# Designing a minibinder for a Pseudoxanthomonas cupin

The target is a cupin domain-containing protein from an unclassified Pseudoxanthomonas, possibly one domain of it: MHRNVFLAAGALAIAVSVSSSAQDLVKTAGSGAKVILENDQVRVIELTVAPGKSTGTHTHGDHIIYFLTPGEALLTGPGKKPERRNIPQGHIEWASPVTHDTVNAGSAETRTLIIELKKPES

The starting binder has 72 residues: SDFFDDDDVDIDALSRDDFVEFFRSFLSDRIGDANVDEFVSRLSSSRRRSLSRAFADNLDDFREVFERALRR

The binder's helices lie across the target's strands, where nonpolar side chains are bordered by polar ones. All structures and binding outcomes here are computer predictions, not measurements. Each mutant is made from, and compared with, the best design so far, called the parent sequence. Changes are always in the binder.

## The strand face and the binder's tail

Q: Does combining F to H at position 39, F to D at 66 and R to Y at 72 weaken or strengthen binding?

A: It weakens predicted binding. In the parent, F39 rests on the target's I64, I92, E93 and W94, F66 on its Y66, L113 and I115, and R72 pairs with its E46. The mutant has no reliable pose. Polar replacements on nonpolar surfaces are plausible causes, but neither is isolated.

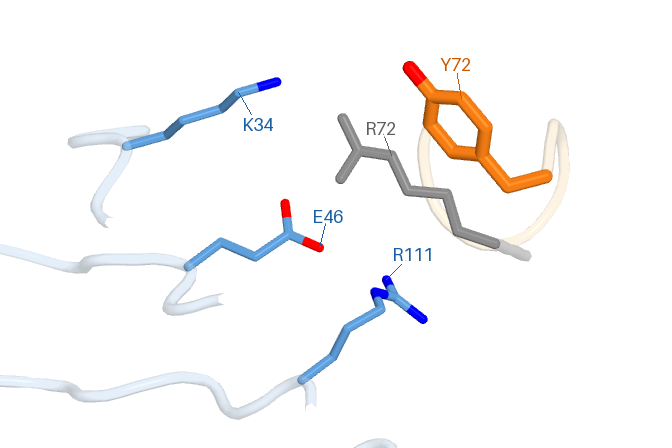
R to Y at position 72, overlaid on the parent's pose, with the old side chain gray, the new one orange and target K34, E46 and R111 blue. Each close-up shows one of several predicted models, with close polar atoms joined by dashes; the text follows the consensus of the predictions, so the two can differ.

Q: I'm worried that F to I at position 66 might wreck binding. Should I be?

A: Yes, binding is predicted to worsen, and the pose becomes uncertain. Isoleucine is still hydrophobic, so spanning the target's Y66, L113 and I115 probably takes a broad ring.

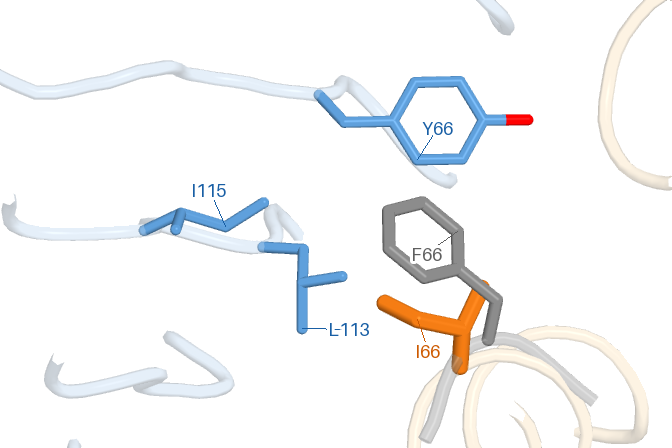
F to I at position 66, beside target Y66, L113 and I115.

Q: Do L to Y at position 51 and N to D at 58 together raise, lower or preserve binding?

A: They lower predicted binding, leaving no dependable pose. Tyrosine may crowd the target's I64 and W94, where L51 sits. Aspartate lacks the donor group available to N58, which hydrogen-bonds to the target's N39 and Q41. Either could be responsible.

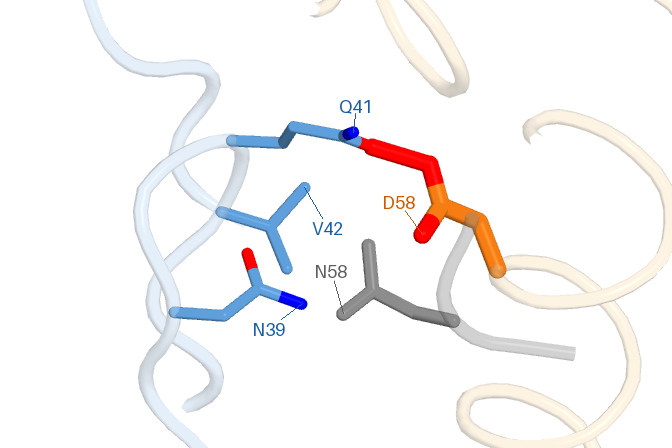
N to D at position 58, beside target N39, Q41 and V42.

Q: Does combining F to K at position 23, D to R at 61 and A to Y at 69 weaken or strengthen binding?

A: Modelled binding weakens, with no clear placement. F23 normally touches the target's I92, D61 its L37, and A69 its L68 and L113. Added charge or bulk could disturb any of these contacts.

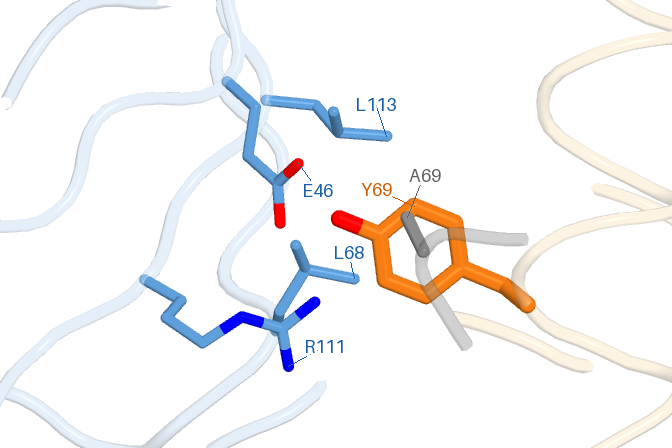
A to Y at position 69, overlaid on the parent's pose near target E46, L68, R111 and L113.

Q: Should I worry about R to E at position 72?

A: Yes, binding is expected to worsen, and no trustworthy pose emerges. R72 lies near the target's positive R111 but forms a salt bridge with its E46, which glutamate would probably repel.

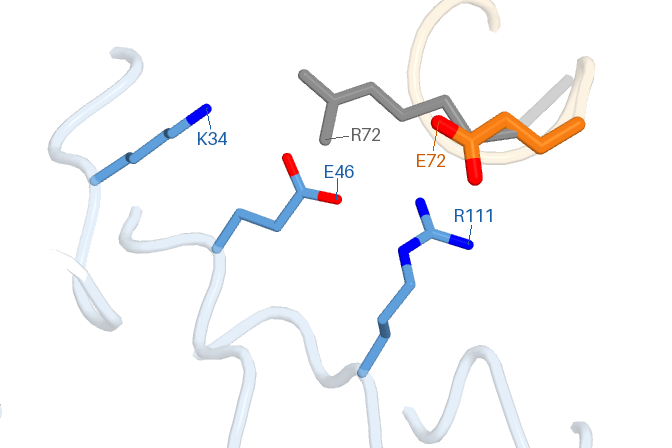
R to E at position 72, overlaid on the parent's pose near target K34, E46 and R111.

Q: Does R to Y at position 72, alone, raise, lower or preserve binding?

A: It roughly preserves predicted binding, and the parent stays. Y72 gives up the salt bridge and only grazes the target's R111. The bridge thus seems dispensable, suggesting that glutamate's problem is its negative charge.

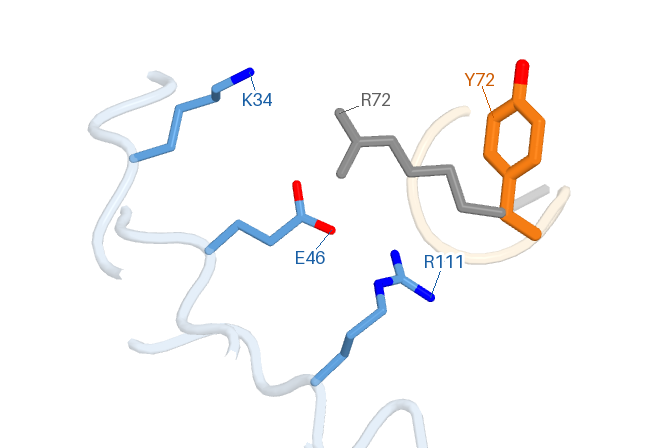
R to Y at position 72, beside target K34, E46 and R111.

## Helix 3 and the target's W94

Q: Does R to K at position 47 weaken or strengthen binding?

A: It strengthens predicted binding, and this mutant becomes the parent. Lysine still lies against the target's W94 but loses arginine's hydrogen bond to its S96. Elsewhere, binder N35 gains a hydrogen bond to the backbone of target G90, while binder F23 leaves target I92. These shifts don't clearly explain the gain.

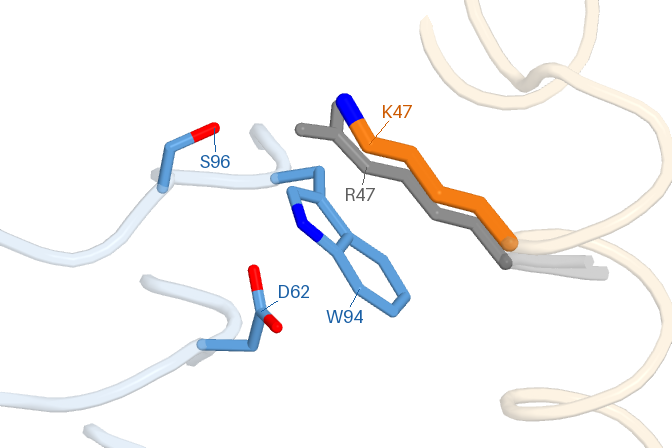
R to K at position 47, beside target D62, W94 and S96.

Q: Might L to V at position 51 wreck binding?

A: No, it is predicted to enhance it, and the change is kept. In this parent, L51 touches only the target's I64, whereas V51 also meets its W94. Binder F23 returns to target I92, and binder L27 reaches target Y66. The shorter side chain may let the helices settle closer.

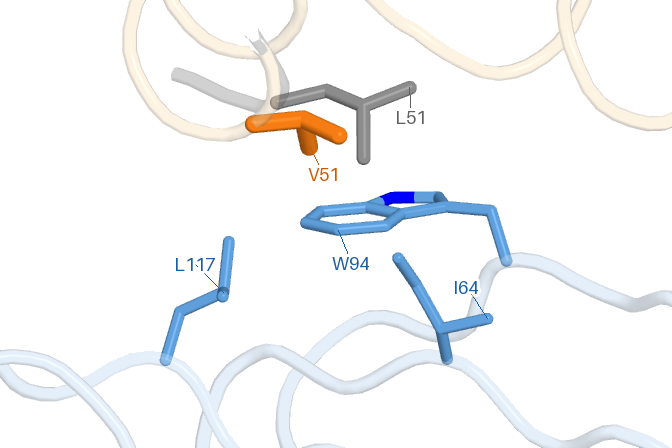
L to V at position 51, beside target I64, W94 and L117.

## Helix 4 and the loop before it

Q: Does V to I at position 65 raise, lower or preserve binding?

A: Computed binding is about the same, so valine stays. Isoleucine keeps the target's I36 and L113 and adds its L37 and V44, but binder L27 loses target Y66. More local contact need not improve the whole interface.

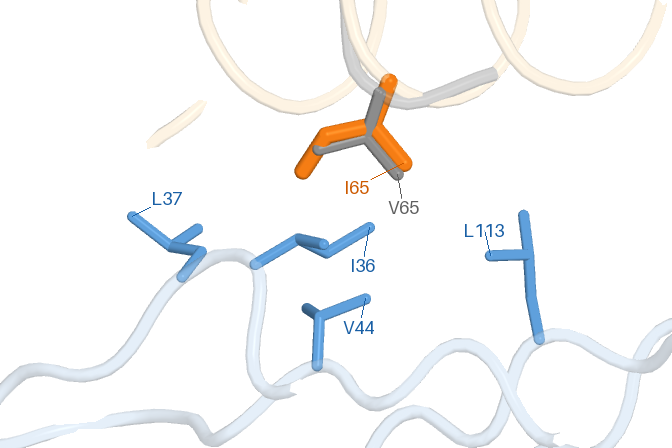
V to I at position 65, beside target I36, L37, V44 and L113.

Q: Does F to I at position 62 weaken or strengthen binding?

A: It greatly weakens predicted binding. F62 covers the target's L37 and V42, while isoleucine just brushes L37. The ring's reach appears necessary to fill this spot.

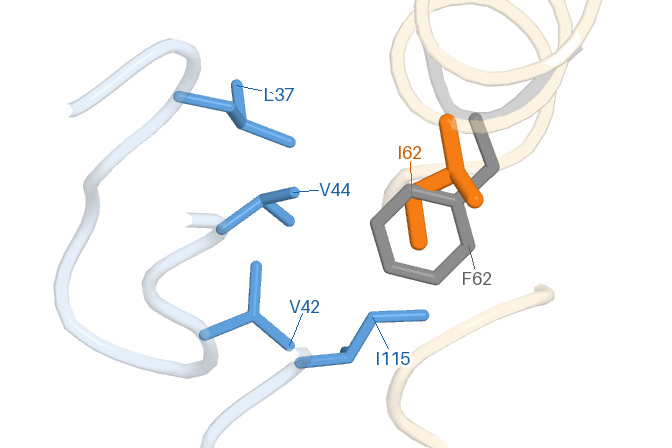
F to I at position 62, beside target L37, V42, V44 and I115.

Q: Is D to Y at position 61 a cause for concern?

A: Yes, predicted binding is far worse, with no settled pose. D61 only leans on the target's L37, which doesn't explain so large a loss. There may be no room for a bulky side chain.

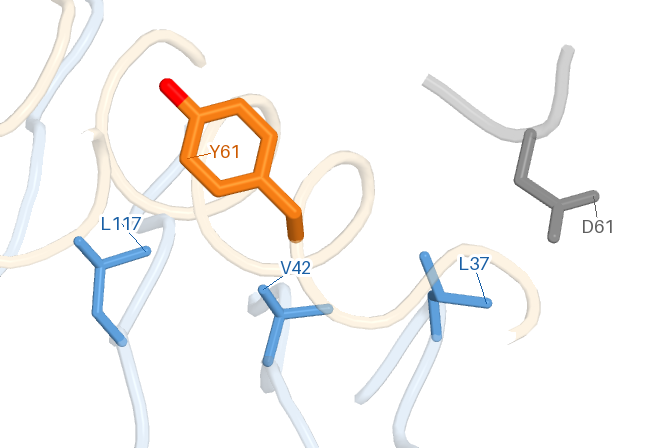
D to Y at position 61, overlaid on the parent's pose near target L37, V42 and L117.

Q: Does N to S at position 58 raise, lower or preserve binding?

A: It sharply lowers modelled binding, and the placement is unreliable. Serine is polar, but probably too short to reproduce asparagine's hydrogen bonds to the target's N39 and Q41.

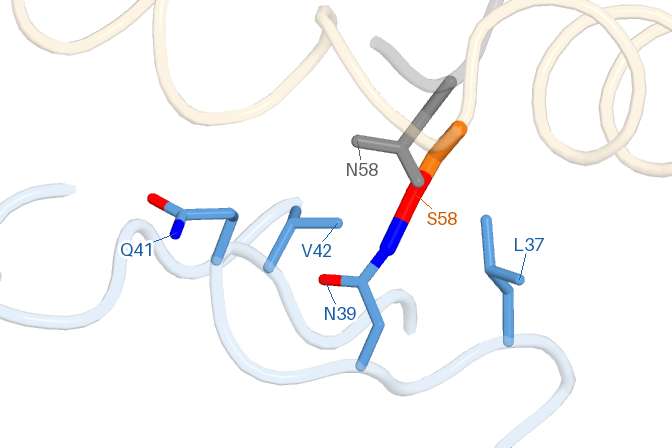
N to S at position 58, beside target L37, N39, Q41 and V42.

## The central patch and its rim

Q: Does combining L to Q at position 43, F to L at 66 and R to L at 72 weaken or strengthen binding?

A: Predicted binding is much weaker, without a credible pose. Glutamine replaces L43's nonpolar contact with the target's W94, and R72's salt bridge goes. The ring at 66 is also removed, which hurts when tested alone, though blame cannot be assigned here.

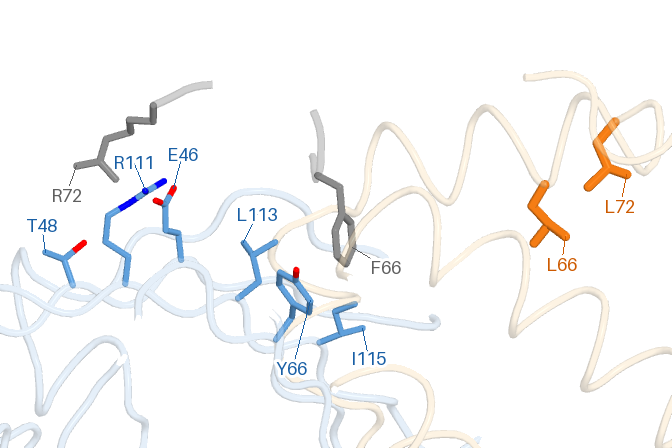
R to L at position 72 and F to L at 66, overlaid on the parent's pose near target E46, Y66, R111, L113 and I115.

Q: I'm uneasy about F to K at position 55. Should I be?

A: Yes, binding is expected to be far worse, and the pose is lost. F55 rests on the target's I64, and lysine probably brings a charge into a nonpolar space.

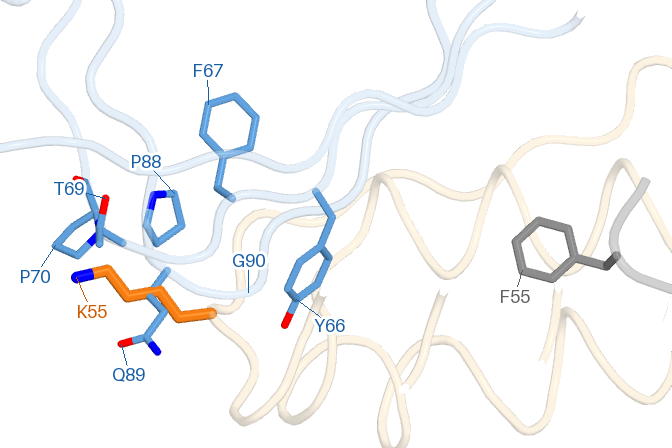
F to K at position 55, overlaid on the parent's pose near target Y66, F67, P88, Q89 and G90.

Q: Do R to G at position 30, N to Q at 35 and S to R at 50 together raise, lower or preserve binding?

A: They raise predicted binding, and all are carried forward. Position 30 has no lasting target contact either way. Q35 trades hydrogen bonds with the target's H91 and I92 for one to its Q89 backbone. Unlike the unengaged serine, R50 forms a salt bridge with the target's D62, displacing binder K47 as its partner, and hydrogen-bonds to the backbone of target L117. These polar contacts may help, but no change is isolated.

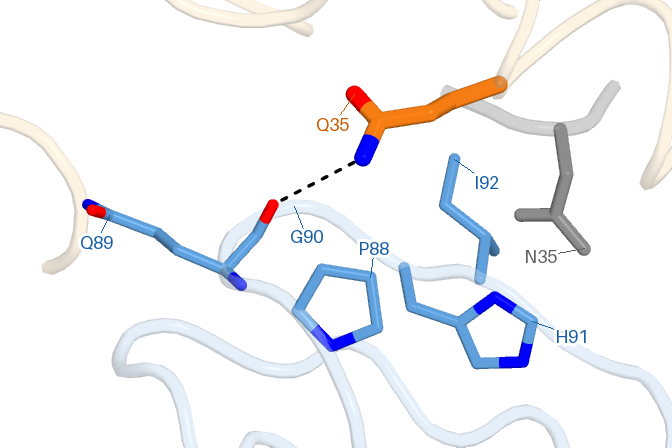
N to Q at position 35, beside target P88, Q89, G90, H91 and I92.

Q: Does pairing G to S at position 32 with A to V at 54 weaken or strengthen binding?

A: It strengthens predicted binding, and both are kept. Position 32 has no stable target contact before or after. Valine presses on the target's V42 and L117, which alanine only skims, and the backbone of binder G30 now hydrogen-bonds to target Y66 and Q89. Better filling and a shifted loop could both contribute.

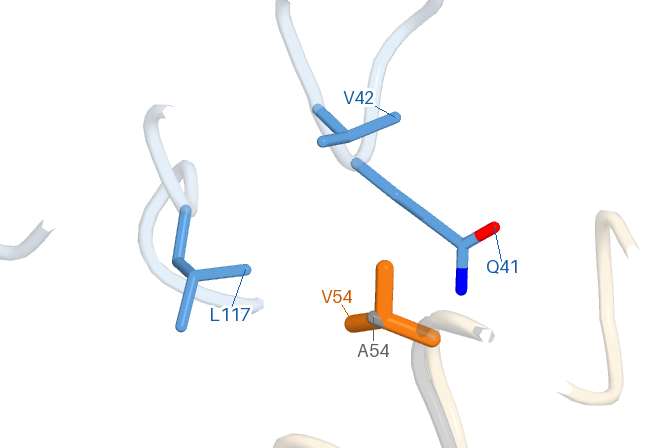
A to V at position 54, beside target Q41, V42 and L117.

## The whole interface

This last mutant is the best overall, with a confidently modelled interface and far better predicted binding than the start: SDFFDDDDVDIDALSRDDFVEFFRSFLSDGISDAQVDEFVSRLSSSKRRRVSRVFADNLDDFREVFERALRR

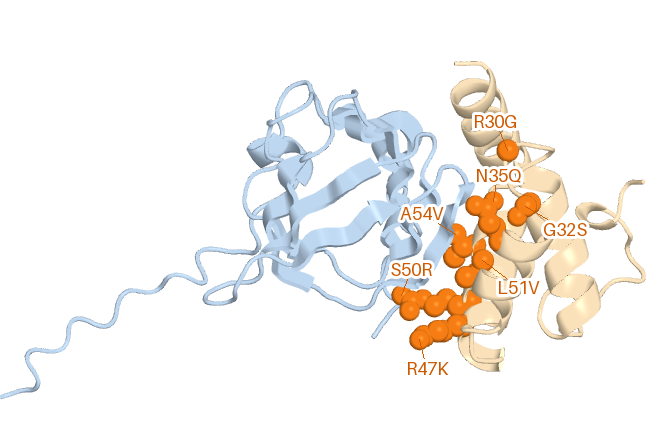
The final complex, with the target pale blue, the binder pale orange and side chains that differ from the start as orange spheres.

The predictions favor aromatic rings at binder positions 62 and 66, over the target's L37, V42, Y66 and L113, along with F55 and the asparagine at 58 that bonds to target N39 and Q41. Around the target's I64 and W94, they favor valine at 51 and lysine at 47, with F39 and L43 retained but never tested alone. Binder G30, S32, Q35, R50 and V54 are supported only in combination.

Position 65 accepts valine or isoleucine, and 72 arginine or tyrosine. The predictions argue against smaller aliphatic side chains at 62 or 66, lysine at 55, serine at 58, tyrosine at 61 and a negative charge at 72 beside the target's E46.